Nanobody substitutions at the interface with ThiS

The binding site on the sulfur carrier protein ThiS from Eubacteriales poses a mixed chemical problem. Exposed hydrophobic side chains lie between a positively charged helix and a flexible, glycine-rich tail, and one nanobody surface has to accommodate all three.

Target sequence: MINVNGVPQEGCEGLSLSAVLTKLGYAESRIAVELNGQIIPRRKHLEQGVSDGDHLEVVTFVGGG

Starting nanobody: EVQLLESGGGEVQPGGSLRLSCAASGFTFSSYEMSWYRQAPGKQREWVSVITDEGLTAYAESVKGRFTISRDNAKNTLYLQMSSLRAEDTAVYYCAKLPSSPSEKGNYWGQGTLVTVKP

All structures here are computer models, and the effects on binding are predicted from them rather than measured. Numbering runs sequentially along each chain, not by an antibody scheme. Every substitution is made in the binder, on the best design so far, called the incumbent.

1. E54V removes a CDR2 salt bridge to target R42, and S101Y replaces a CDR3 residue that has a backbone hydrogen bond with target K44. What the pair does to predicted binding is weaken it, and the starting design stays. The variant has no reliable pose, so neither the lost charge nor the added bulk can be singled out.

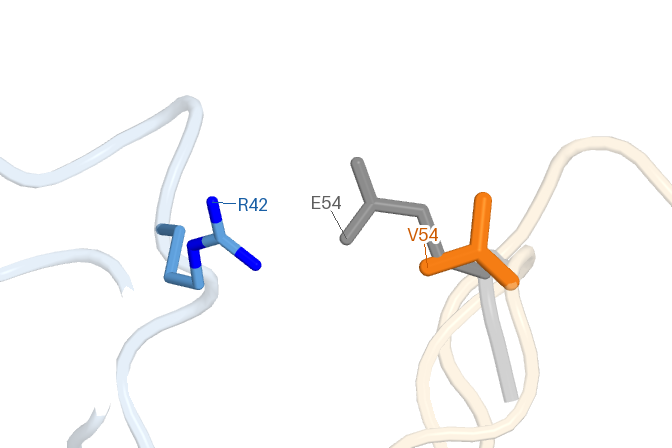
E54V is shown beside target R42, with the old side chain in gray, the new one in orange and the target in blue. Only one of the repeated predictions is pictured each time, with dashes for its possible hydrogen bonds; the text goes by what most predictions agree on, which may be fewer bonds.

2. Here P102A and G106P are examined, at CDR3 positions that graze target K44 and Q38, respectively. Predicted binding is greatly diminished, and both are dropped. Such light contacts do not explain the loss, though relocating a proline may reshape the loop.

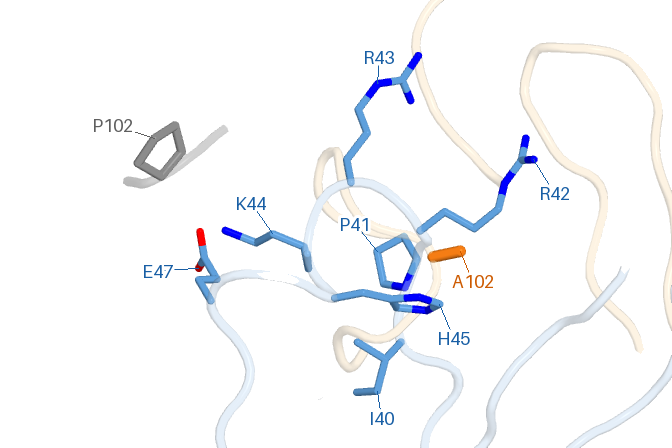
P102A is shown with target residues I40 to H45 and E47.

3. The changes are T52M in CDR2, where threonine rests on target F61, and P99I in CDR3, where proline lies against target P41 and K44. The binder's modelled hold is far looser, so the incumbent stands. No dependable pose emerges. Methionine may crowd the phenyl ring, or CDR3 may need the rigidity of proline.

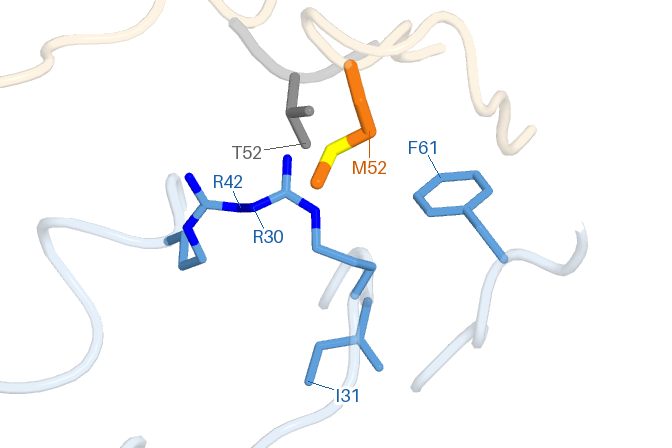
T52M is shown with target R30, I31, R42 and F61.

4. In CDR2, V50D replaces a valine touching target I39, and E54Q neutralizes the partner of target R42. What they do to computed binding is weaken it sharply, and neither is kept. The new contacts are uncertain, but a carboxylate beside isoleucine would probably give up water without gaining a polar partner.

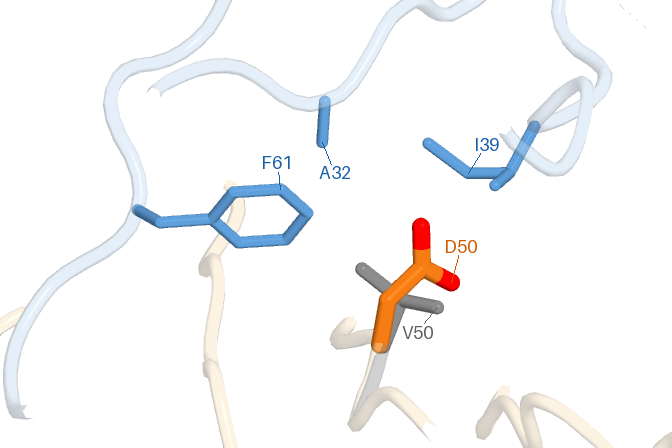
V50D is shown with target A32, I39 and F61.

5. This trial examines Y59G, which removes a CDR2 ring lying on target V62, and L98V, which shortens a CDR3 side chain meeting target I39 and P41. Predicted binding is much diminished, and the incumbent remains. The variant cannot be placed reliably, but both substitutions remove nonpolar surface, a plausible cause.

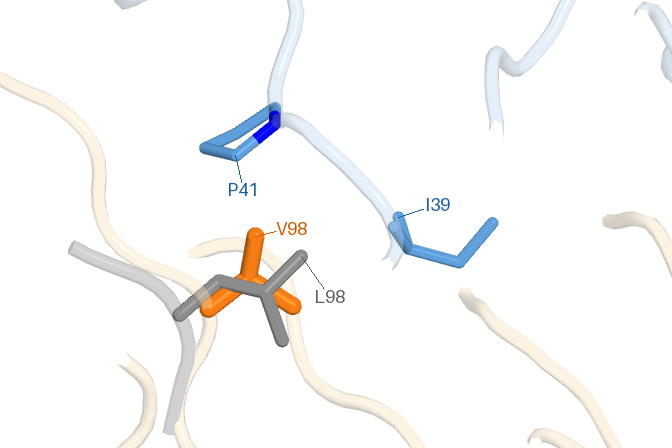
L98V is shown with target I39 and P41.

6. The changes are S31L in CDR1, where serine has a backbone hydrogen bond with target R43, and P102A, at the edge of target K44. The expected hold is looser, and both are discarded. There is no trustworthy pose to explain why. P102A has now appeared in two losing pairs, but never alone.

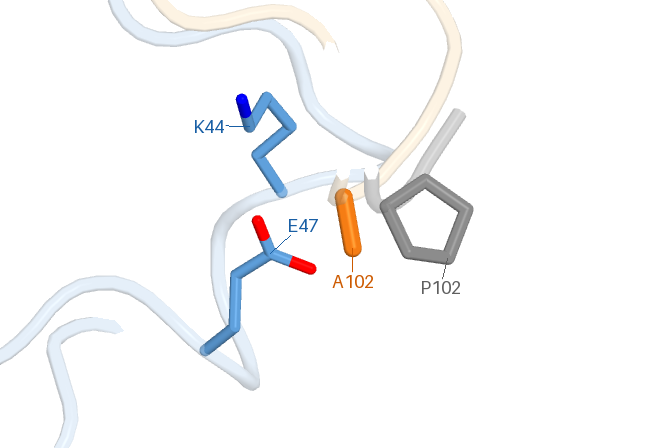
P102A is shown with target K44 and E47.

7. G55L adds a side chain at a CDR2 position with no steady contact, and S100R replaces a CDR3 serine that brushes target R43 and K44. What they do to predicted binding is strengthen it, and both enter the incumbent. L55 lightly touches the target tail from V62 to G65, while R100 sits near the like charge of target R43. Binder V50 gains contact with target F61, but binder E54 loses its salt bridge and binder Y59 its packing on target V62. Added nonpolar contact may outweigh these costs, and the salt bridge appears dispensable.

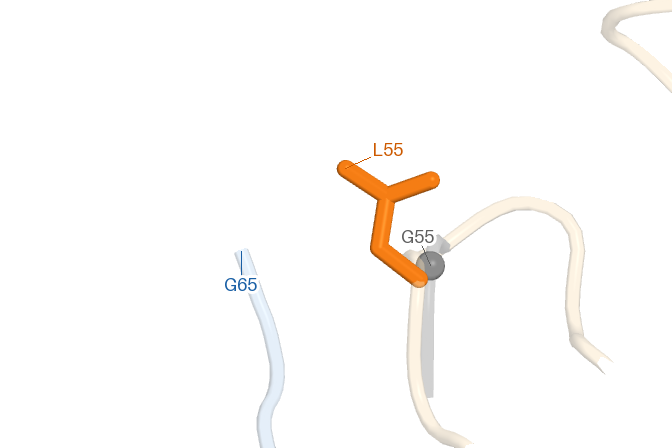
G55L is shown with target G65.

8. Here A58V, enlarging a CDR2 alanine set against target F61, is examined with R100N, which removes the positive charge near target R43. Computed binding is greatly diminished, and neither is retained. The pose is unresolved, though branched valine may be too large for the space that alanine fills.

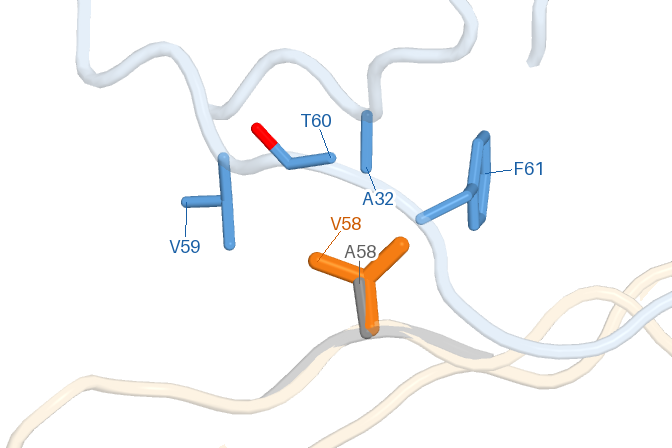
A58V is shown with target A32, V59, T60 and F61.

9. The changes are E54D, shortening a residue that now only skims target G64 and G65, and R100P, beside target R43. The predicted hold is far looser, leaving the incumbent in place. No firm contacts can be assigned, but proline could force an unsuitable bend in CDR3.

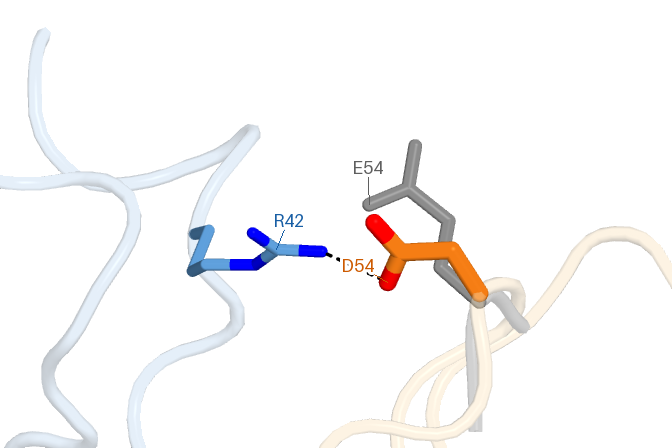
E54D is shown with target R42.

10. R100D reverses the charge next to target R43, and K105N alters a CDR3 residue with no lasting target contact. Their predicted effect is to weaken binding severely, so both are rejected. No convincing pose accounts for this. An acid facing the basic helix looks attractive, yet charge matching is a poor guide to this pair.

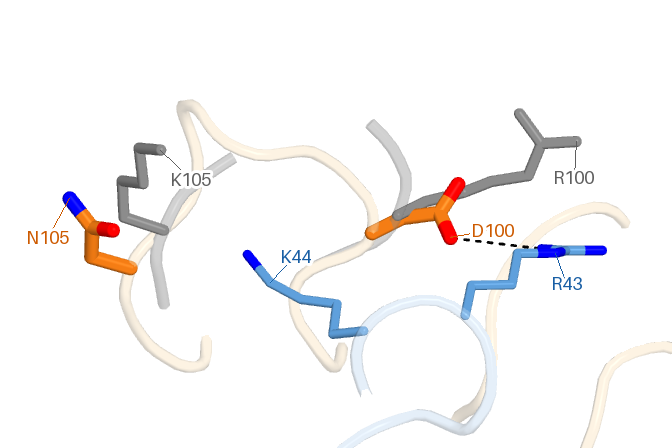
R100D and K105N are shown with target R43 and K44.

11. Under examination are E33W in CDR1, where glutamate lies against target P41, and D53E in CDR2, where aspartate forms a salt bridge with target R43. Modelled binding is enhanced, and both carry forward. W33 spreads across target I39, P41, R42 and F61, and binder L98 regains contact with target I39. E53 has no steady partner. The broad indole probably helps by covering the hydrophobic patch, although it is not tested alone.

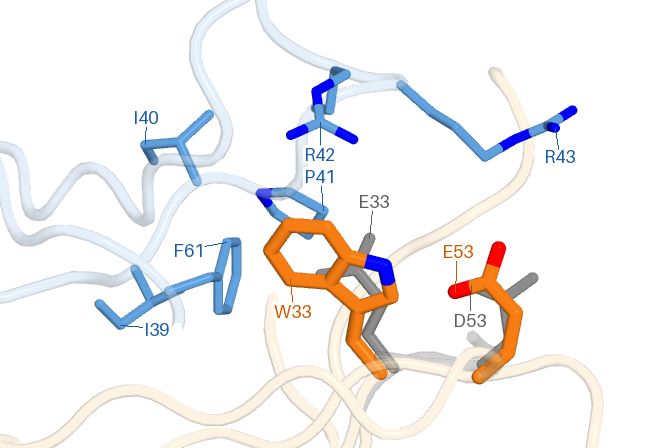
E33W and D53E are shown with target I39 to R43 and F61.

12. The changes are W33D, replacing the ring over target I39, P41, R42 and F61, and R100D, replacing an arginine that now lies against target R43. The computed hold is much looser, and the incumbent is unchanged. The variant has no credible placement. Two acids apparently cannot make up for the packing of the larger side chains.

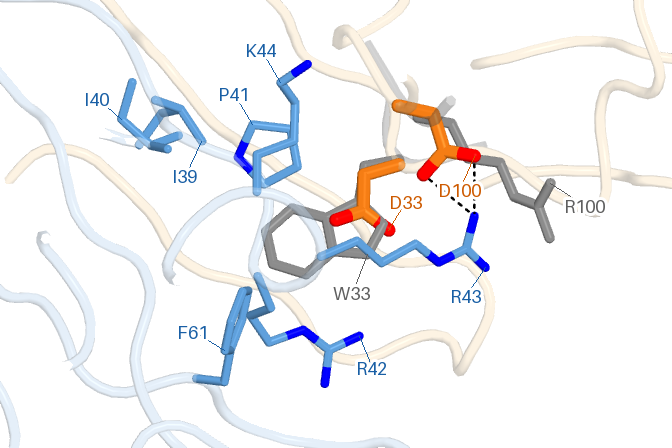
W33D and R100D are shown with target I39 to K44 and F61.

13. W33L puts a smaller hydrophobic residue in place of that same ring, and L98P replaces the leucine touching target I39 and P41. What they do to expected binding is weaken it greatly, and neither survives. The geometry is uncertain, but both could uncover the same patch, and proline may also distort the base of CDR3.

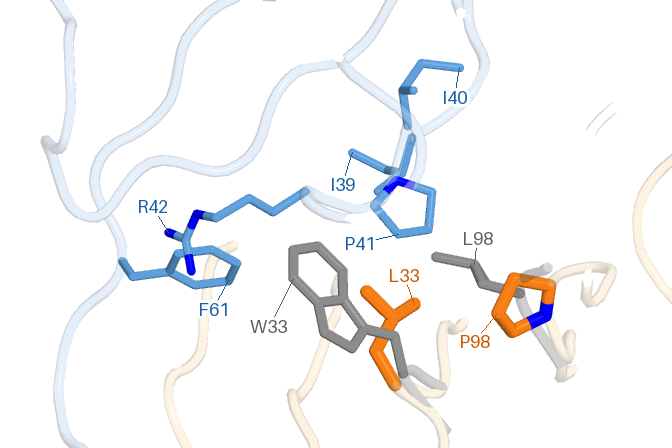
W33L and L98P are shown with target I39 to R42 and F61.

14. Here T57V and P102N are examined. In CDR2, T57 hydrogen-bonds to the backbone of target V62 through both its backbone and its hydroxyl, while P102 grazes target K44 and E47. Predicted binding is enhanced, and this variant becomes the incumbent. V57 keeps the backbone bond and trades the hydroxyl bond for packing on target V62, while N102 remains as peripheral as the proline. The hydroxyl seems unnecessary, though either substitution could supply the gain.

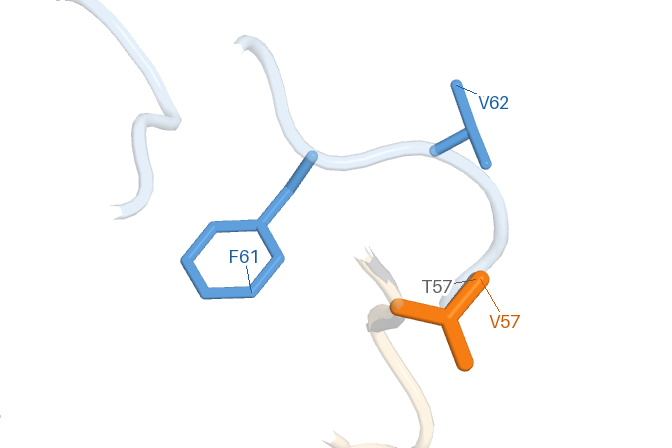
T57V is shown with target F61 and V62.

15. The changes are T52N, at a contact with target F61, and V57A, trimming the valine on target V62. The modelled hold is tighter, and both are adopted. N52 still meets target F61, A57 loses the packing but keeps the backbone bond, and binder A58 gains contact with target V59. CDR2 may settle more closely, and the backbone at position 57 seems to matter more than its side chain.

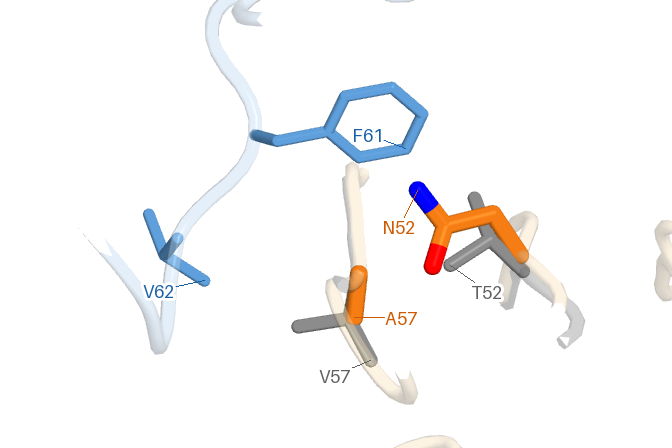
V57A and T52N are shown with target F61 and V62.

16. A58G removes the methyl group touching target V59 and F61, and P99L replaces the proline against target P41 and K44. What they do to predicted binding is weaken it drastically, so the incumbent holds. No reliable structure results. Both substitutions free the backbone and may spoil a close fit.

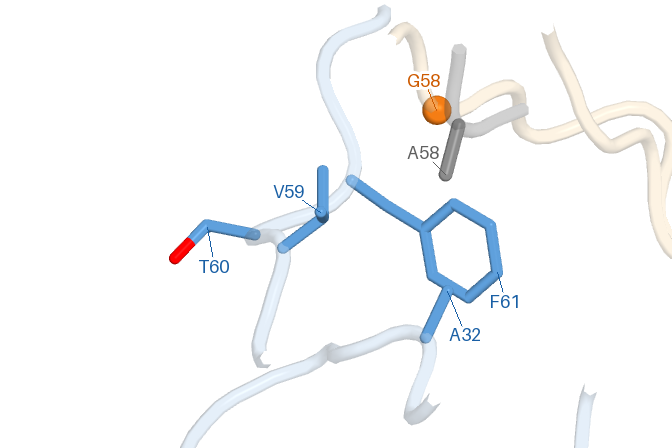
A58G is shown with target A32, V59, T60 and F61.

The best design comes from trial 15 and carries E33W, T52N, D53E, G55L, T57A, S100R and P102N. It is predicted to bind far better than the start, and its interface is modelled with confidence.

Final nanobody: EVQLLESGGGEVQPGGSLRLSCAASGFTFSSYWMSWYRQAPGKQREWVSVINEELLAAYAESVKGRFTISRDNAKNTLYLQMSSLRAEDTAVYYCAKLPRSNSEKGNYWGQGTLVTVKP

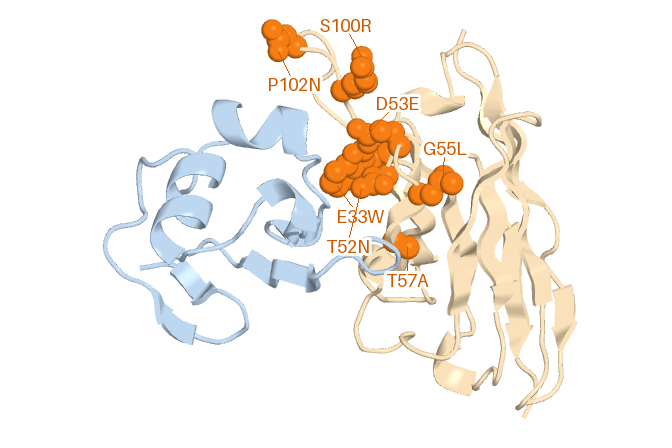
The final complex is shown with the target in pale blue, the binder in pale orange and the side chains that differ from the start as orange spheres.

The predictions favor a binder that covers target I39, P41, V59 and F61 with aromatic and aliphatic side chains, here W33, framework W47, L56 and L98. Compact binder residues complete the fit: N52 and A58 against target F61, and P99 against target P41 and K44. Binder Y59 again rests on target V62 in the final model.

The favored polar contacts involve backbone atoms. Binder Y37 bonds to the backbone of target I39, binder A57 pairs with target V62, and binder S101 and E104 make backbone hydrogen bonds with target K44. The starting salt bridges to target R42 and R43 appear expendable, and binder R100 is accommodated against the latter despite their like charges.

The predictions argue against acids at binder positions 50 and 100, shrinking W33, Y59 or L98, resizing A58, replacing P99, and adding prolines to CDR3. Each of these cautions rests on paired substitutions, so the overall preference for close nonpolar packing and backbone hydrogen bonds is better supported than the verdict on any one residue.